A binder at this site on a bacterial nucleotidyltransferase faced a mixed chemical problem. The target's helices displayed aliphatic and aromatic side chains among many charged ones, so the binder had to cover the greasy patches without stranding the charges beside them. All structures and outcomes described here came from computational prediction, not from experiment.

Target sequence: MKDVLEYSLKKLKDACKKLEEGVKQAKDELDKDGVIQRFEFTFELLWKALKIYLEYQGIIVKTPRDSFIEAFRTNLISDEKIFLDMLEDRNNTAHIYDKVTSEKIFNRIKKTYTPEIIKIVDKLKTEIKIY

Starting minibinder, 84 residues: GINRILSEEEIREFVRLFFDEDDEQFRTTLDLVLEFNRSLGGRLTVKQFIVAILVVRDGDADEFFDEEELEIAREFRAIKRRNQ

Here is the predicted structure of the unmutated complex.
Amino acid sequence: MKDVLEYSLKKLKDACKKLEEGVKQAKDELDKDGVIQRFEFTFELLWKALKIYLEYQGIIVKTPRDSFIEAFRTNLISDEKIFLDMLEDRNNTAHIYDKVTSEKIFNRIKKTYTPEIIKIVDKLKTEIKIY
Amino acid sequence: GINRILSEEEIREFVRLFFDEDDEQFRTTLDLVLEFNRSLGGRLTVKQFIVAILVVRDGDADEFFDEEELEIAREFRAIKRRNQ
């Protein structure tokens, strides 16, 4: 269990690095669409890493929503609202019909989501070292 | 760690971490990973397991793989093609 979590976290950290690079380098719509795709992948790795960690602690969760709620209840994150907003945006990326919506999601990924994902990845890395 | 060999029981348990048992992909993924394990002589490692899961979940996962992970992904995709 622990080694599966550790390797999953390594892949999440790799995904975060590529997401951060994309956010910094994005210039045109194609670049920004690529960043949104990287966000979708990173988000899936994030909530699954939280699920694995919580199960290692004896807490079973089956959805991204429940993973973030339980992470908040166990003080792994201080505010689940940002992560629930991520879930809403991730669900909406399949339905992007226009440039304005795509731009708004990109800006939230750049300004809010990427820094918050990095924080929780660092927190999870610290928590695993204790065990 | 990542080179630890997973038992078949662990493979069955750990696929549940990534796929709900009610998900159509759960049974397909479990069968493919067990076949991959057999093709490796029952010596599937943690690293190989995670790469296989990522390949199933996201066709764009290769962007995030290093060269060893890409080799593993190629081997696993050969298993998928055989079972189609």

Each trial altered the working design, meaning the best binder so far. Trial 1 combined T28I, at a threonine with no lasting target contact, and K47I, at a helix 3 lysine that lay against the target's Tyr7. Under these replacements, predicted affinity held about steady, and neither was kept. Ile47 still met Tyr7, suggesting that hydrocarbon sufficed for this contact.

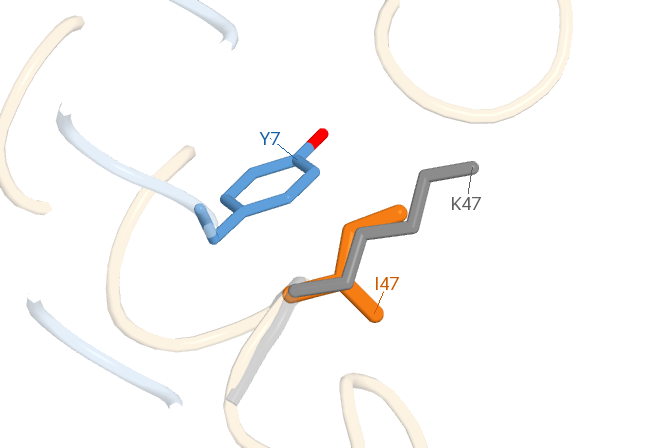
K47I beside the target's Tyr7, with the old side chain in gray, the new in orange and the target residue in blue. Each close-up shows one of several predicted models, with close polar atoms joined by dashes; only those that persist from model to model count as bonds in the text.

Trial 2 made I50H, at a helix 3 isoleucine that also rested on the target's Tyr7. As a result, predicted affinity decreased sharply. The binder could no longer be placed reliably, perhaps because a polar imidazole was a poor substitute for hydrocarbon here.

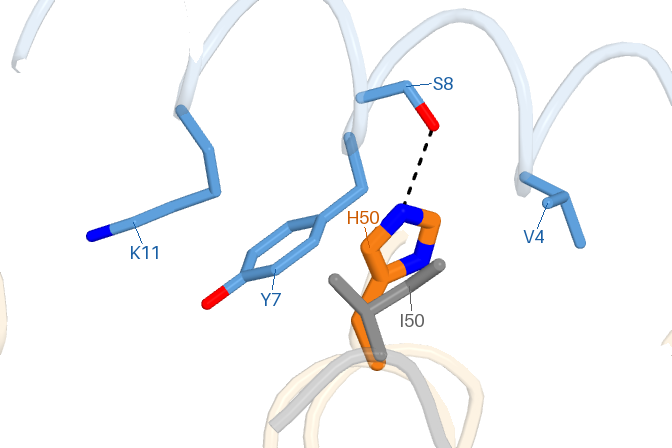
I50H near the target's Val4, Tyr7, Ser8 and Lys11.

Trial 3 paired L54A with A61F. The binder's Leu54, in helix 3, had touched the target's Lys11, and its loop residue Ala61 the target's Phe41. Computed affinity declined from that of the working design. Ala54 had no stable contact, while Phe61 found no partner beyond Phe41. Lost packing against the lysine was a plausible cause, though neither replacement was tested alone.

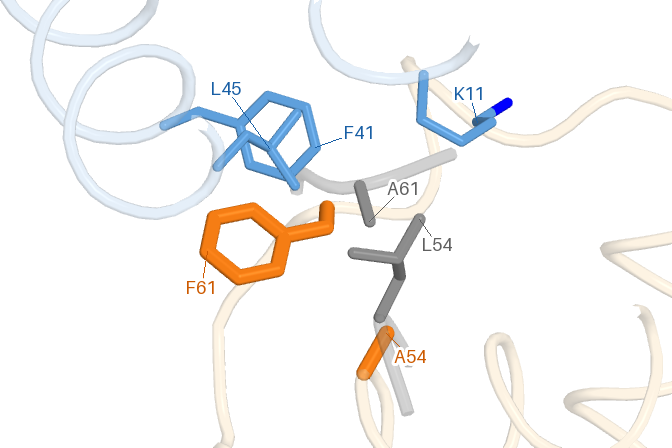
L54A and A61F with the target's Lys11, Phe41 and Leu45.

Trial 4 made I2A, at a loop residue touching the target's Tyr7, and V46D, at a helix 3 residue touching the target's Asp3 and Val4. For predicted binding, the pair was very harmful. No dependable bound arrangement emerged. A carboxylate beside Asp3 could have been repelled, and trimming the isoleucine could have cost packing.

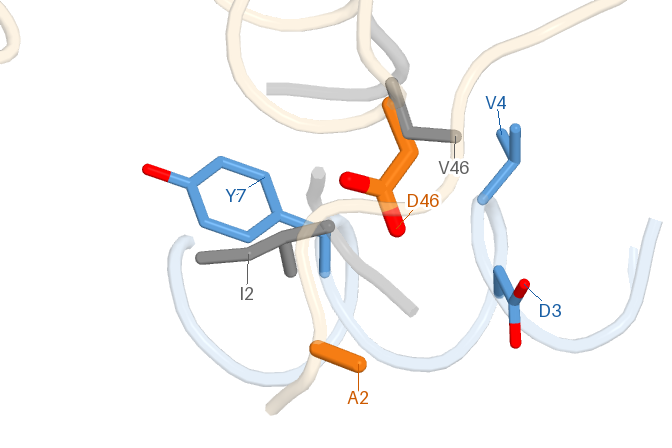
I2A and V46D with the target's Asp3, Val4 and Tyr7.

Trial 5 combined L54M and F65L, where the leucine had leaned on the target's Lys11 and the loop phenylalanine had only grazed it. Under these replacements, modelled affinity stayed about level, and the starting sequence remained the working design. Met54 reached the target's Phe41 as well as Lys11, while Leu65 stayed marginal. The wider contact brought no evident net gain.

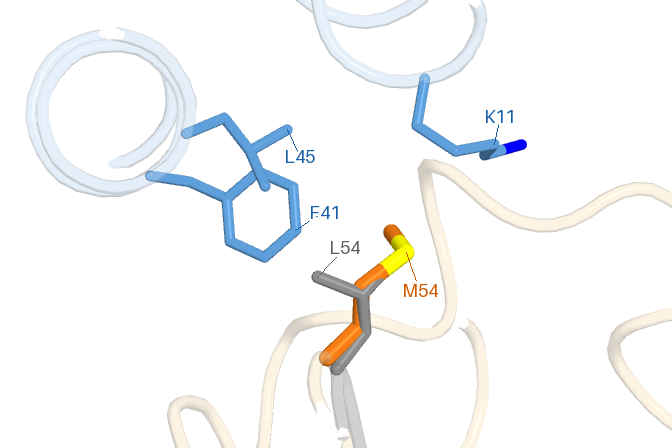
L54M with the target's Lys11, Phe41 and Leu45.

Trial 6 joined F19V to E69Q. The binder's loop residue Phe19 had brushed the target's Lys48, while Glu69, in helix 4, had formed a hydrogen bond to the target's Tyr7 and a salt bridge to its Lys11. As a result of the pair, predicted affinity decreased. Val19 remained peripheral, and Gln69 hydrogen-bonded to both Tyr7 and Lys11. A neutral amide cannot form an ion pair, which may explain the loss.

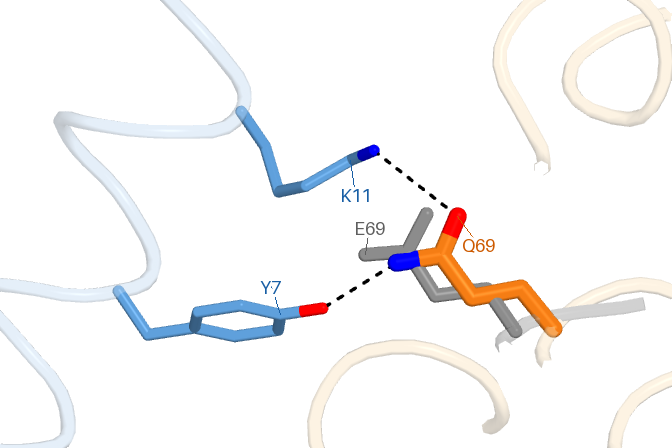
E69Q with the target's Tyr7 and Lys11.

Trial 7 made E69I, at the same glutamate linking the target's Tyr7 and Lys11. Computed affinity fell far below that of the working design. The modelling gave no trustworthy complex, presumably because an isoleucine side chain could supply neither polar interaction.

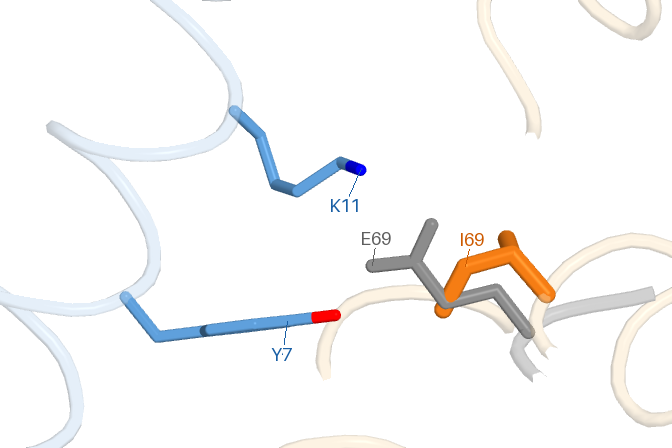
E69I with the target's Tyr7 and Lys11.

Trial 8 tested E69Q alone, again changing the partner of the target's Tyr7 and Lys11. For predicted binding, it was severely harmful. The binder's placement became uncertain, which pointed to a need for the negative charge. The contacts did not explain the milder loss alongside F19V.

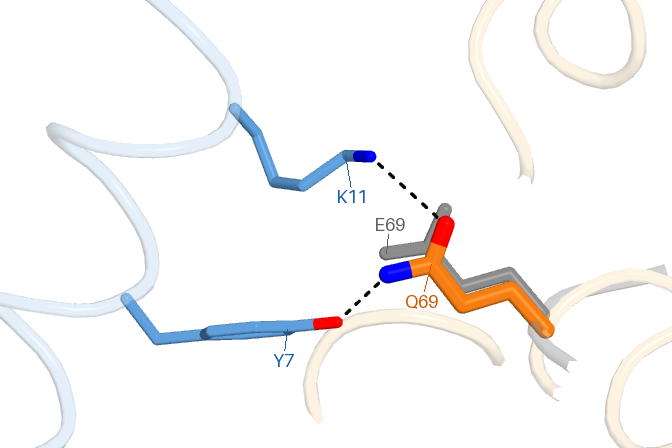
E69Q beside the target's Tyr7 and Lys11.

Trial 9 made F65Q, at the loop residue that skimmed the target's Lys11. Under this replacement, predicted affinity went down. Gln65 instead grazed the target's Lys18, with which the binder's Glu63 gained a salt bridge. However, the binder's Phe64 lost its backbone hydrogen bond to Lys11, and its Ala61 left the target's Phe41. Since leucine had seemed tolerable here, a hydrophobic residue may have helped shape the loop.

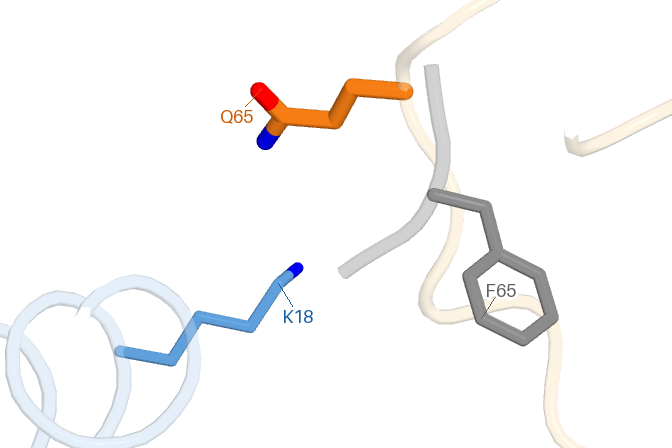
F65Q near the target's Lys18, with the old binder laid onto the new pose.

Trial 10 combined R57K and F64Y. The binder's Arg57, in helix 3, had paired with the target's Glu44, and its loop residue Phe64 had nestled among the target's Ala15, Lys18, Arg38 and Phe41. As a result of the pair, predicted affinity increased, and both replacements entered the working design. Lys57 kept the salt bridge despite lying near the target's positive Lys48. Tyr64 kept the backbone hydrogen bond to Lys11 and all the packing except that with Arg38. These contacts did not account for the gain.

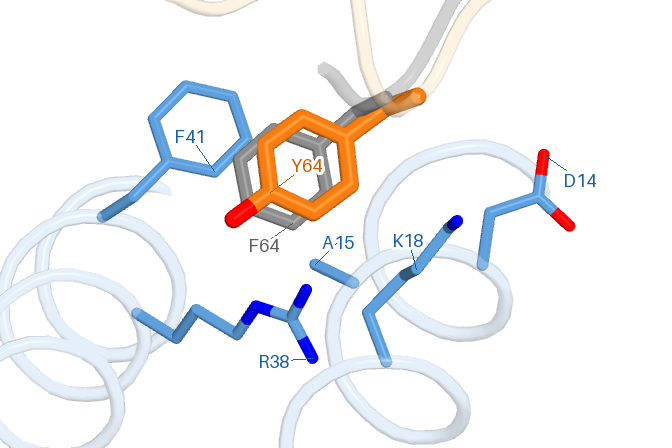
F64Y among the target's Asp14, Ala15, Lys18, Arg38 and Phe41.

Trial 11 made I50R and K57Y, at residues that had met the target's Tyr7 and Glu44, respectively. Computed affinity showed a steep decline from the working design. No reliable complex was obtained. Putting a charge into a hydrophobic contact, removing a salt bridge, or both could have been responsible.

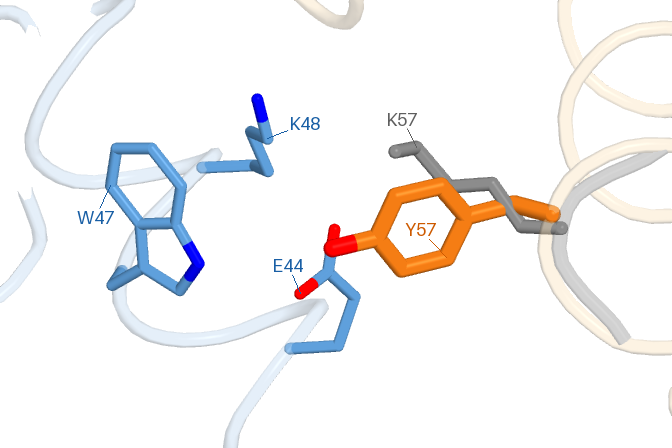
K57Y near the target's Glu44, Trp47 and Lys48, with the variant laid onto the earlier design's pose.

Trial 12 paired F14Y with L54M. The binder's Phe14, in helix 1, had covered the target's Met1 and Val4, and Leu54 had rested on the target's Lys11. For predicted binding, the pair was beneficial, and both were carried forward. Tyr14 preserved the packing and added a hydrogen bond to the backbone of Met1. Met54 again reached the target's Phe41, which the binder's Ala61 left. Because L54M had brought no gain alongside F65L, the new hydroxyl was a tempting explanation, but it was never isolated.

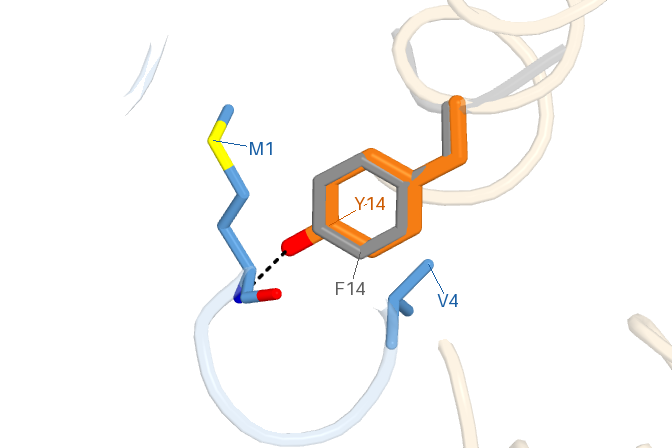
F14Y with the target's Met1 and Val4.

Trial 13 made E69D, shortening the acid that engaged the target's Tyr7 and Lys11. Under this replacement, predicted affinity went down steeply. Asp69 retained the hydrogen bond and salt bridge but lost the packing against Lys11. Charge alone therefore seemed insufficient, and glutamate's extra methylene probably allowed a better geometry.

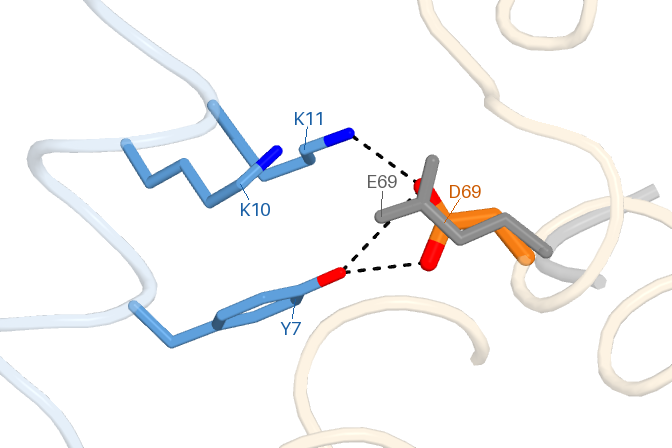
E69D with the target's Tyr7, Lys10 and Lys11.

Trial 14 made D58N, at a loop aspartate lying against the target's Phe41. As a result, predicted affinity increased, and Asn58 joined the working design. The contact itself was unchanged. A neutral amide of similar size likely cost less to withdraw from water beside an aromatic ring than a carboxylate did.

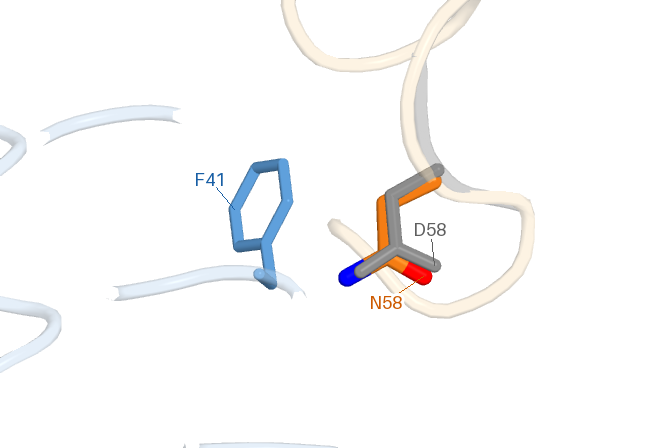
D58N beside the target's Phe41.

Trial 15 made I50F, enlarging the residue set against the target's Tyr7. Computed affinity declined relative to the working design. Phe50 touched the target's Ser8 and Lys11 as well as Tyr7, so more contact did not mean a better fit. Together with the histidine and arginine variants, this suggested a space suited to a compact aliphatic group.

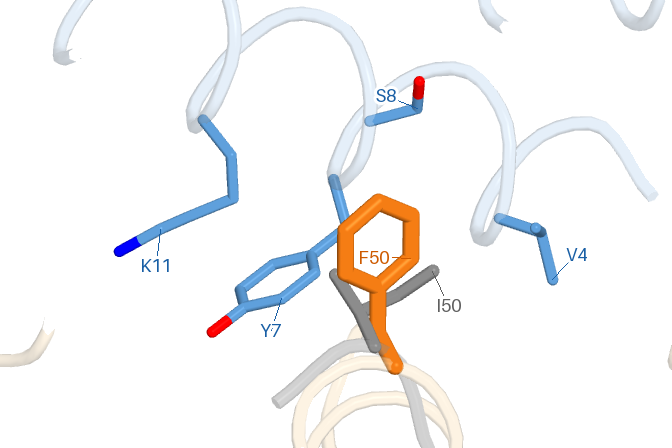
I50F with the target's Val4, Tyr7, Ser8 and Lys11.

Trial 16 combined K47L, at the lysine on the target's Tyr7, with M54L, at the methionine spanning the target's Lys11 and Phe41. For predicted binding, the pair was harmful. Both leucines kept those partners, so the contacts revealed neither the cause nor which replacement mattered.

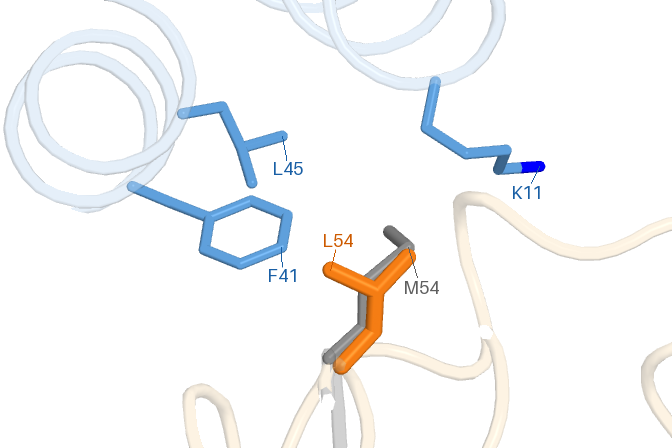
M54L with the target's Lys11, Phe41 and Leu45.

Trial 17 made G1N, at a terminal glycine scarcely reaching the target's Asp3, and N58Y, at the asparagine on the target's Phe41. Under these replacements, predicted affinity went far down. Asn1 stayed at the fringe. Tyr58 spread onto the target's Glu44 and Leu45, and the binder's Lys57 lost its packing against Glu44, so the ring may have crowded that neighboring ion pair.

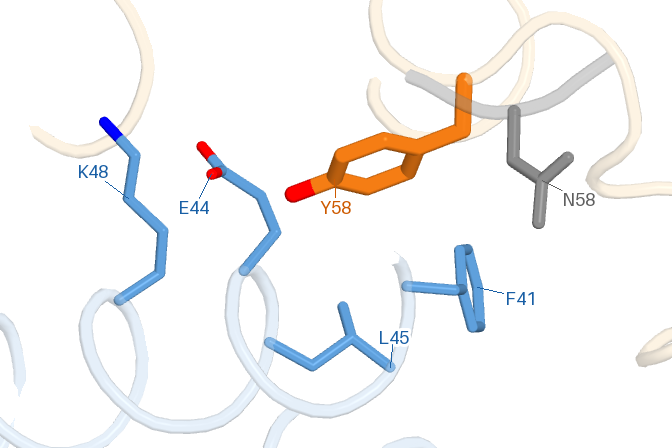
N58Y with the target's Phe41, Glu44, Leu45 and Lys48.

Trial 18 paired F18Y with Y64L. The binder's Phe18, in helix 1, had contacted the target's Val4, Lys48 and Ile52, and Tyr64 the target's Ala15, Lys18 and Phe41. As a result of the pair, predicted affinity decreased. Tyr18 gained a hydrogen bond to the target's Ser8 but left Val4, while Leu64 kept its partners and added the target's Asp14. Either the lost packing or the missing aromatic ring could have been costly.

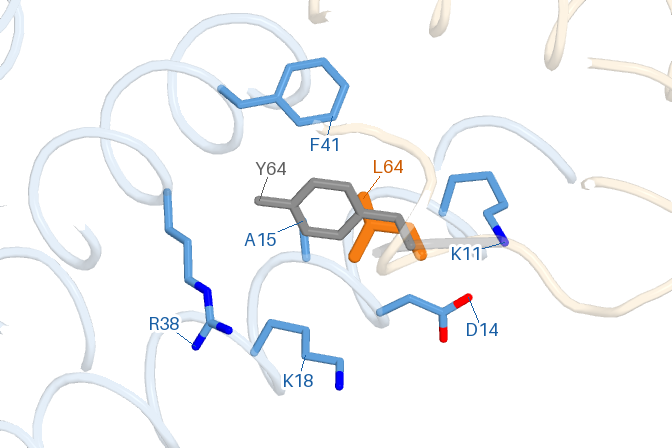
Y64L among the target's Lys11, Asp14, Ala15, Lys18, Arg38 and Phe41.

The best design overall carried F14Y, L54M, R57K, D58N and F64Y. It was predicted to bind far better than the starting design, with a confidently modelled interface.

Final sequence: GINRILSEEEIREYVRLFFDEDDEQFRTTLDLVLEFNRSLGGRLTVKQFIVAIMVVKNGDADEYFDEEELEIAREFRAIKRRNQ

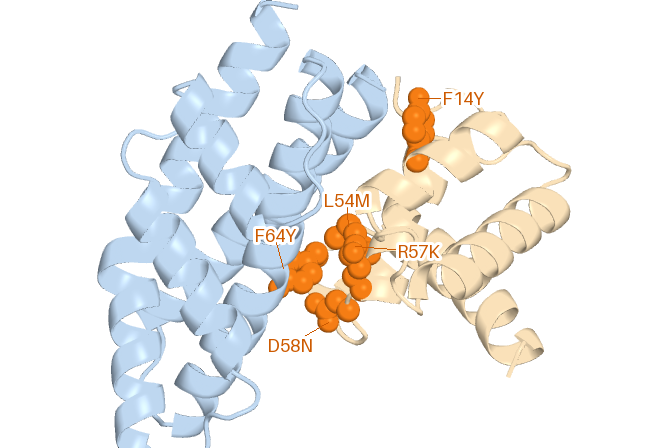
The whole final complex, with the target in pale blue, the binder in pale orange and the side chains that differ from the start as orange spheres.

The predictions favored a binder that covered the target's Val4, Tyr7 and Ile52 with hydrophobic side chains, notably Phe18, Val46 and a compact Ile50. Around these, the binder's Arg4, Arg16, Lys57 and Glu63 paired with the target's Asp3, Glu55, Glu44 and Arg38, respectively. The clearest requirement was glutamate at binder position 69, where both charge and length appeared necessary to engage the target's Tyr7 and Lys11. Beside the target's Phe41, the predictions preferred a small neutral amide at position 58. They also favored Met54 and Tyr64 there, and Tyr14 at the target's Met1, although each of these arrived as half of a pair.

The predictions argued against polar or bulky residues at binder position 50, glutamine at 65 and every tested departure from Glu69. Less certainly, because the replacements were paired, they also disfavored an acid at 46, alanine at 54 and a large ring at 58.